# Fitting a minibinder to a hemerythrin domain

A surface that mixes oily patches with charged side chains poses a double problem: a binder must cover the nonpolar parts while offering partners to any charges it shields from water. The target here, a hemerythrin domain-containing protein from Thermomonas, presents such a surface, mostly on helices. The binder has 63 residues, arranged as an N-terminal loop and two helices. All structures and binding outcomes here are computed predictions, not measurements.

Target sequence: MPETIYDALRESHEIQRSLCRKLLRAKPGTQDRISLFKQLHTELAAHAAAEERFLYAPVLMHDAGLDSSRHALHEHHEMDELVEDLHKADAEGGQWLAVARKLSEKVHHHLREEEKKFFQVTGKILDDKQKVLAAKKYRKDYARMLAKLRA

Starting binder: MPEIIILDLETDEDYEAADQLLKEFALAPKKGASPAEIDALLEKMQRFLQELAERQQEKEAAQ

In silico complex, binder last:
């Protein structure tokens, strides 16, 4: 079977979960923690940009997908705010870890909600060809975004 | 109900336009957007999709 958008998105979801776990376990003041935060931010940004363009936007135009897509977009915005808060808290104090925990909690909540609810909603809206095409466009754009963010 | 179209984004301007519309939808709950304001955003997105489709037709006709 050709890859669907859900297969591609779940791959990134597992990377995000792993990076969140590693980030929260990293020792304060280490290059490992700095590197892990950069990796997490890069993954979140590349994933969200491609997902918004090639899954949320198409689904948004369908009556049954409008509210769910708007909610998911708003959650991406909230995660962006938490990333910015973590940049501002770039010190190794307790406030950094408190914000990192909030970011991790938001990421896990968002991913669970997508996997349990949103993918089911979109699965009734998109046909099989659209699921495969969305995966192809997502993969190309995700790779493009990673290259830009790592340069 | 419009047919679902997977976006065909080519230029940096296409990506920016799509992102701007998506951002408006992301912020609409925080701004307390009315149903009419949401309908206006949907019309903007529909027009954008139309423009993308027209450019694809022009490219195919030119081949």

At the start, the binder's loop lies across target F54, P58 and L133. Its first helix runs from target R53 toward R70 and H74, and its second covers target M61 and L66. Each step mutates the binder, starting from the best design so far.

## Step 1: P29->E

With P29->E, the predicted association with the target improves. P29, in the first helix, only grazes target R70, whereas glutamate forms a salt bridge with that arginine and packs against both it and target H74. The charge pairing, and perhaps the removal of a helix-straining proline, may explain the gain. It comes despite lost hydrogen bonds from binder K23 to target H77 and from the binder A26 backbone to target H74. E29 is carried forward.

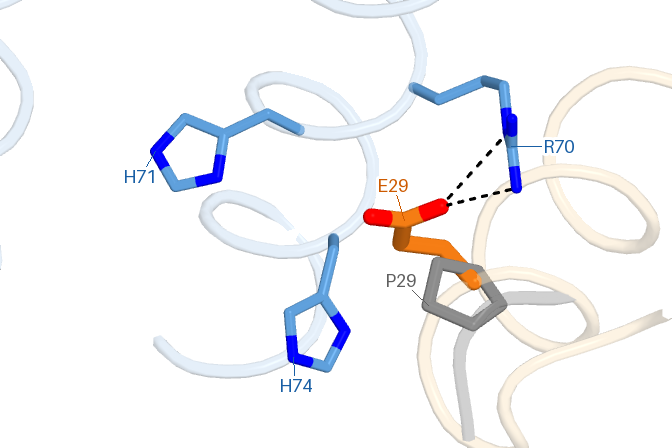
P29->E beside target R70, H71 and H74, with the old side chain gray, the new one orange and target residues blue. Here and below, any dashes link polar atoms that lie close in one sampled model; the description keeps to bonds found in a majority of the models.

## Step 2: D8->V/A28->S

Under D8->V/A28->S, predicted affinity holds steady. In the loop, valine gives up the aspartate's salt bridge to target K137. In the first helix, A28 has no steady contact, but serine hydrogen-bonds to target R70. Binder E29 meanwhile loses its R70 salt bridge and hydrogen-bonds to target H74. Polar partners are reshuffled without evident profit, and neither mutation is kept.

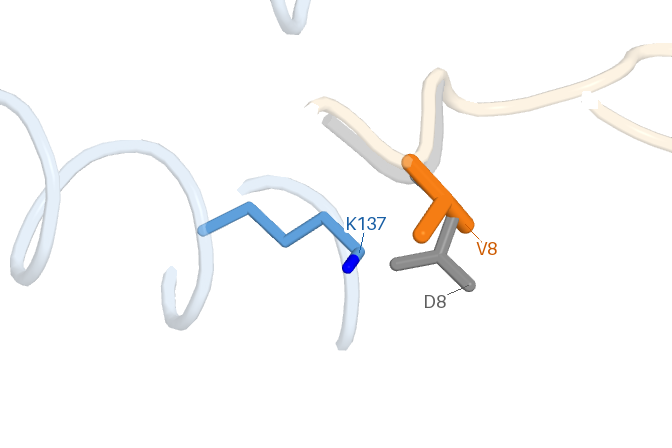
D8->V beside target K137.

## Step 3: A18->L

Modelled binding by the A18->L variant resembles that of the best design so far. The longer side chain reaches from the first helix to target R53, which alanine does not, but binder L7 loses its packing on target A57 and P58. The changes may offset each other, and A18 stays.

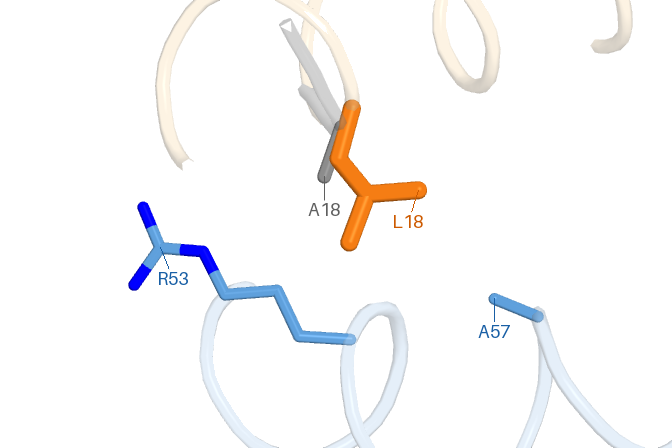
A18->L with target R53 and A57.

## Step 4: M1->R

Introducing M1->R brings no shift in predicted binding. Neither residue holds a steady target contact at this tip of the loop, so the added charge apparently finds no partner. M1 stays.

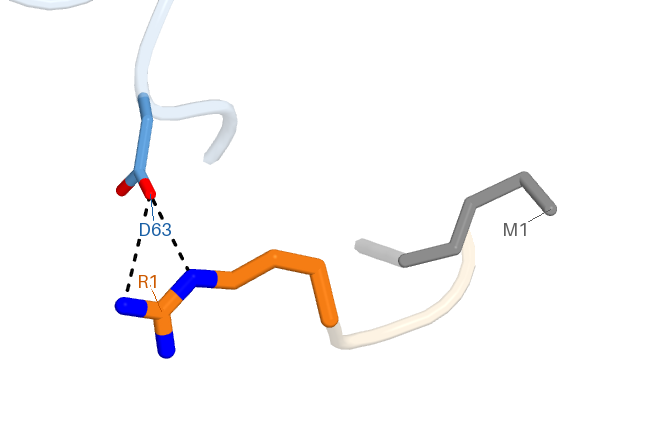
M1->R with target D63.

## Step 5: D8->V

The D8->V variant is predicted to be about on par with the best design so far. The salt bridge to target K137 again disappears, now without S28 to compensate. It seems dispensable, perhaps because water competes well for these charges. With nothing gained, D8 stays.

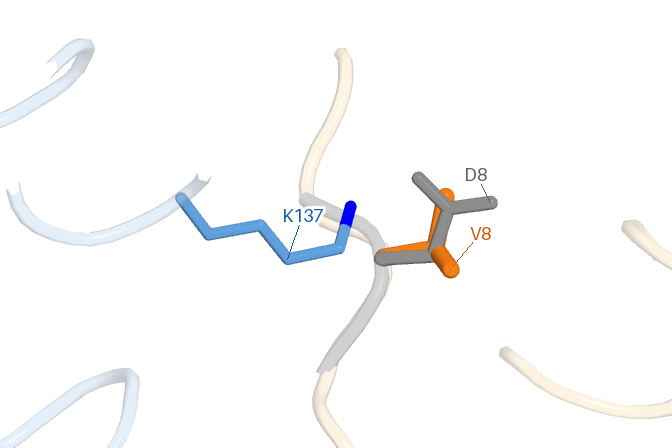
D8->V and target K137.

## Step 6: A17->T/E54->A

A17->T/E54->A leaves the modelled interaction undisturbed. These positions, one in each helix, have no steady target contact before or after. Elsewhere, the salt bridge from binder D12 to target R144 lapses at no apparent cost. Neither mutation is kept.

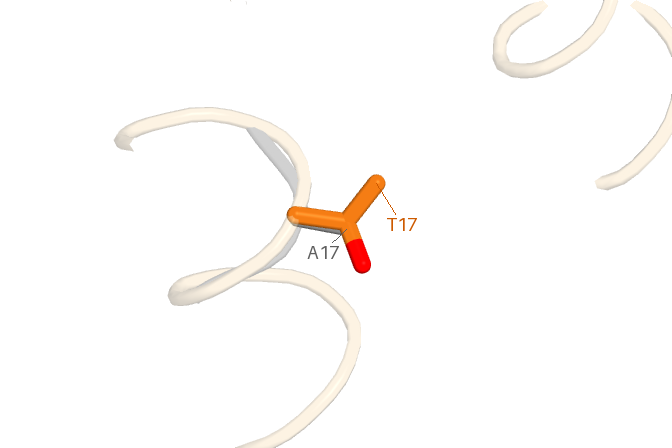
A17->T, with no target residue close enough to draw.

## Step 7: I6->M/I38->V

With I6->M/I38->V, the computed association seems to hold. Methionine in the loop covers the same patch as isoleucine: target P58, Q130, L133, A134 and K137. Valine in the second helix still packs on target L66 and R70. Both swaps preserve nonpolar character, which probably explains the tolerance. Both isoleucines stay.

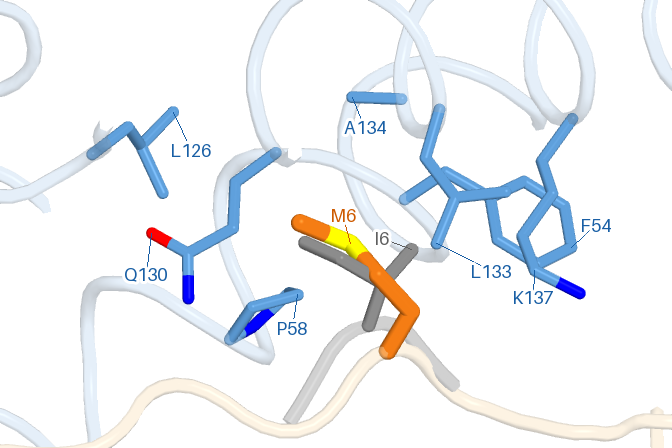
I6->M among target F54, P58, L126, Q130, L133, A134 and K137.

## Step 8: F25->L/I38->V

Under F25->L/I38->V, predicted affinity falls sharply. Leucine in the first helix still touches target L60, as phenylalanine does, but V38 keeps only target R70 and loses L66. Binder L7 also slips off target P58. Shrinking two side chains over neighboring target leucines may leave the patch underfilled. Since V38 is tolerated in step 7, it is unlikely to be the sole cause, but this pair cannot convict L25 either. Both are discarded.

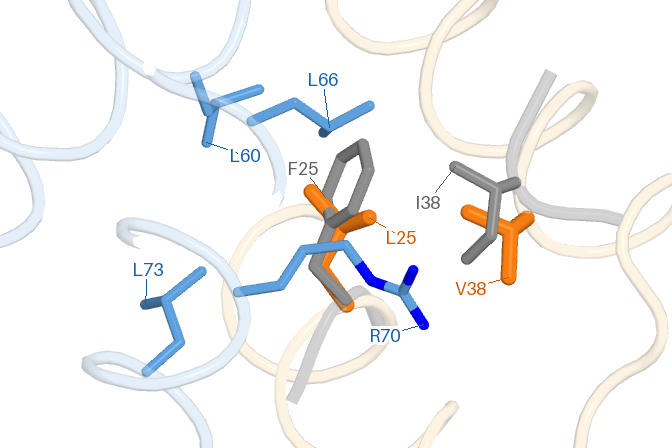
F25->L/I38->V with target L60, L66, R70 and L73.

## Step 9: D39->N

Predicted binding by the D39->N variant matches that of the best design so far. This second-helix position has no steady target contact in either form, so removing its charge plausibly matters little. D39 stays.

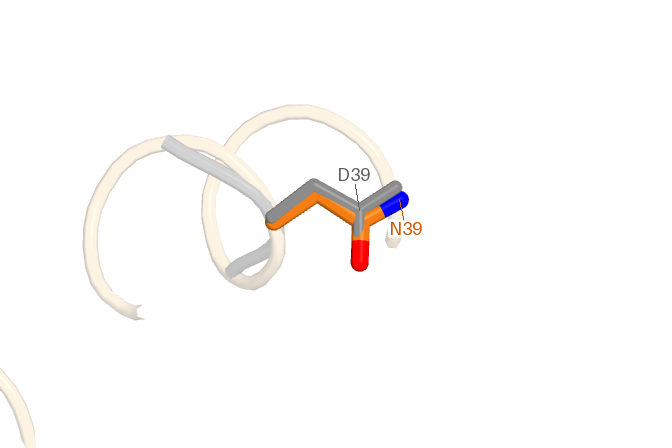
D39->N, with no target residue near enough to show.

## Step 10: D12->N/A26->K

Introducing D12->N/A26->K produces no shift in computed binding. Both lie in the first helix. Asparagine forfeits the salt bridge to target R144. Lysine keeps alanine's packing on target L73, reaches H77 and forms salt bridges with E52 and D80. The cost of ordering and dehydrating a lysine may cancel those gains, though the paired mutation obscures this. Neither is kept.

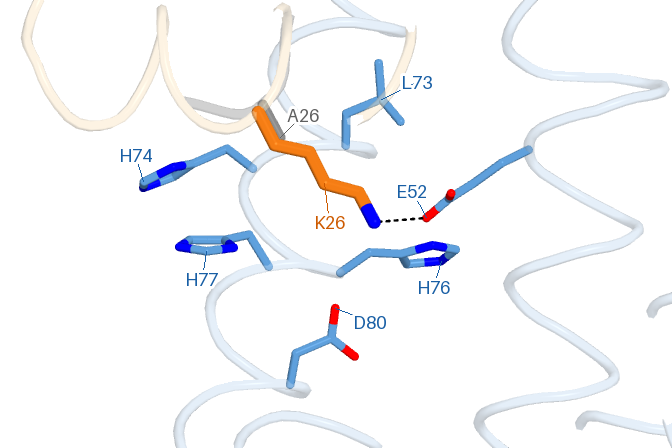
A26->K with target E52, L73, H74, H76, H77 and D80.

## Step 11: P2->T/L7->P

The P2->T/L7->P variant is predicted to bind more tightly than the best design so far. Both changes are in the loop. T2 gives up proline's contact with target H62. P7 keeps leucine's packing on target F54 but not on A57 or P58, and the backbones of binder I6 and P7 now hydrogen-bond to target K137. In the second helix, M45 gains target A57 and Q46 gains target M61, while binder D12 loses its salt bridge.

Proline at position 7 may hold the loop in a shape that suits K137, but neither mutation is tested alone. Both are carried forward.

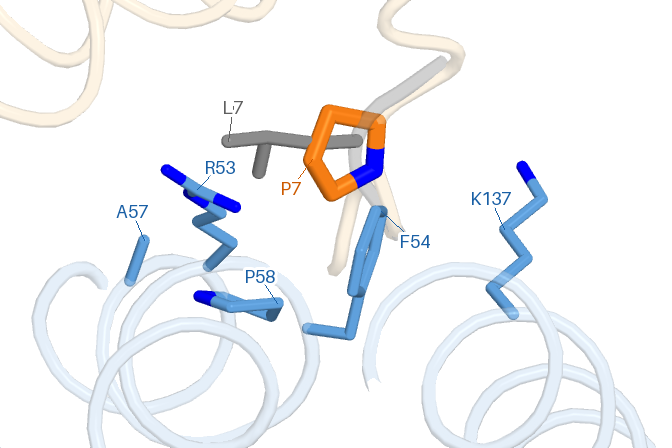
L7->P with target R53, F54, A57, P58 and K137.

## Step 12: D12->S

D12->S leaves the predicted interaction essentially unchanged. Aspartate now only brushes target R144, so little is lost when serine makes no steady contact. D12 stays.

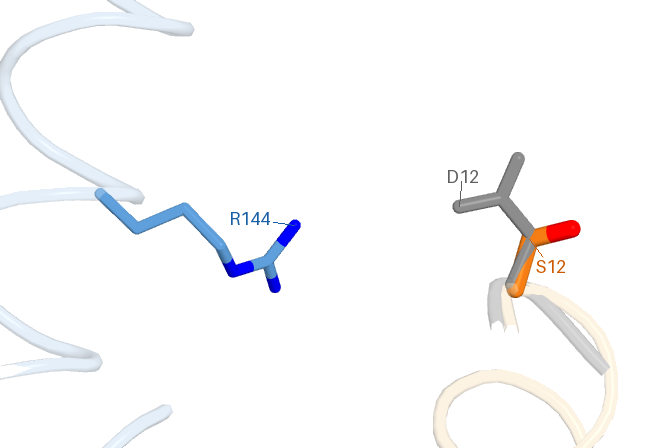
D12->S beside target R144.

## Step 13: Y15->F/F25->L

With Y15->F/F25->L, the modelled association appears to hold. In the first helix, F15 packs on target R53 and R144 just as tyrosine does. L25 merely skims target L60 and L73, and binder E29 loses its packing on target R70 and H74. Leucine is thus tolerated here, suggesting that the fall in step 8 depends on its pairing with V38 or on the earlier loop. Neither mutation is kept.

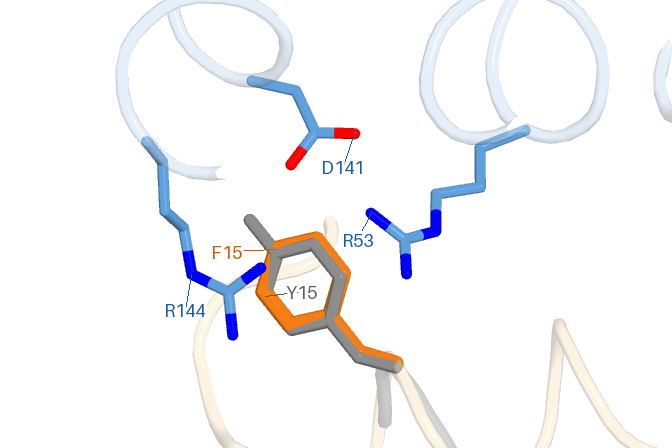
Y15->F with target R53, D141 and R144.

## Step 14: F25->M/Q50->E

Under F25->M/Q50->E, expected affinity stays level. Methionine trades target L60 for R70 and L73, so a flexible nonpolar chain can apparently find other packing. Position 50, in the second helix, has no steady target contact either way. Neither mutation is kept.

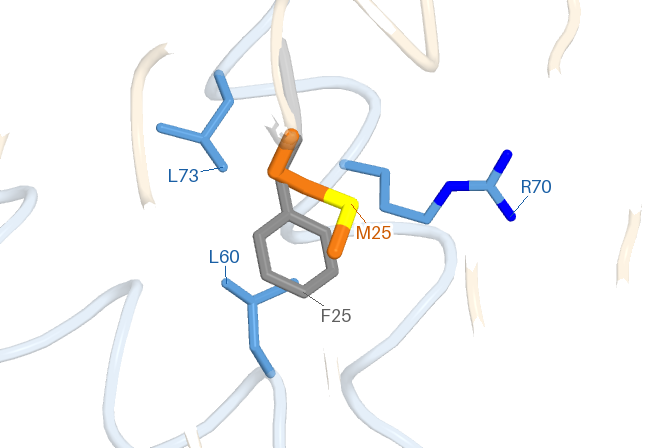
F25->M with target L60, R70 and L73.

## Step 15: K30->S

Computed binding by the K30->S variant is similar to that of the best design so far. Lysine in the first helix packs on target H74 and forms a salt bridge with target E81, while serine only hydrogen-bonds to H74. This charge pair also seems optional. K30 stays.

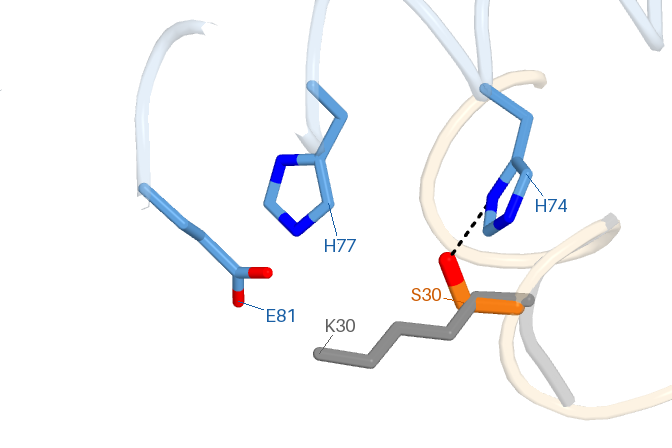
K30->S with target H74, H77 and E81.

## Step 16: Y15->F

Introducing Y15->F alone gives no shift in predicted binding. The ring still packs on target R53 and R144, and binder D12 regains its salt bridge to R144. The hydroxyl appears unnecessary, but removing it brings no advantage, so Y15 stays.

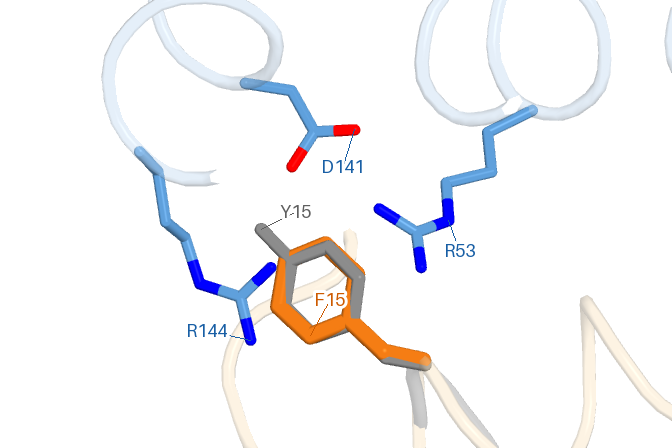
Y15->F and target R53, D141 and R144.

## Step 17: K23->H/A26->M

The K23->H/A26->M variant is predicted to bind about as well as the best design so far. In the first helix, H23 loses lysine's faint contact with target H77, while M26 extends alanine's packing from target L73 to H74 and H77. However, the loop's backbone hydrogen bonds to target K137 disappear, which may offset the added packing. Neither mutation is kept.

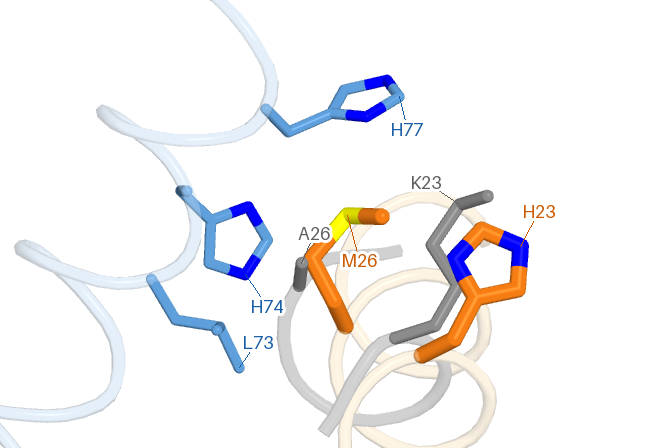
K23->H/A26->M with target L73, H74 and H77.

## What the target wants

The best design overall comes from step 11 and carries P2->T/L7->P/P29->E. Its interface is modelled with confidence, and it is predicted to bind far better than the starting design.

Final binder: MTEIIIPDLETDEDYEAADQLLKEFALAEKKGASPAEIDALLEKMQRFLQELAERQQEKEAAQ

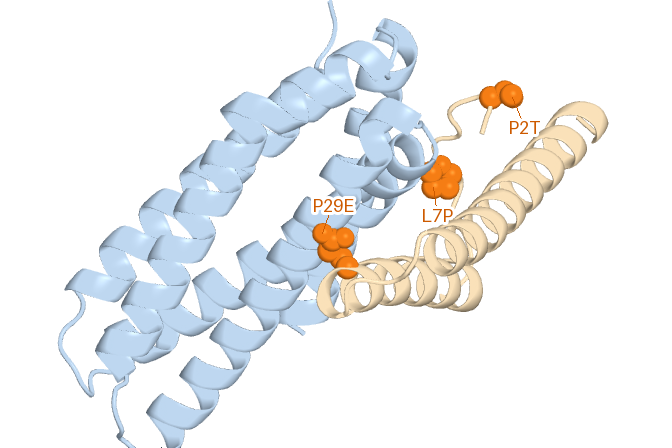
The final complex, with the target pale blue, the binder pale orange and side chains that differ from the start as orange spheres.

The predictions favor glutamate at binder position 29, facing target R70 and H74, and a loop containing T2 and P7 whose backbone meets target K137.

Nonpolar side chains supply most of the remaining modelled interface. Binder I4 and I6 cover the patch around target P58 and Q130, with methionine tolerated at 6. An aromatic ring at binder 15 lies against target R53 and R144. Binder F25, I38, L42 and M45 cover target L60, M61 and L66. Binder L9 and L22 also pack around target R53, which pairs with binder D19, although these three, like I4, L42 and M45, are never varied.

The salt bridges from binder positions 8, 12 and 30 appear negotiable, and larger side chains at 18 or 26 add contacts without a predicted gain in the variants tried. The combinations to avoid shrinking are 25 with 38, and the computed results also favor keeping proline out of position 29.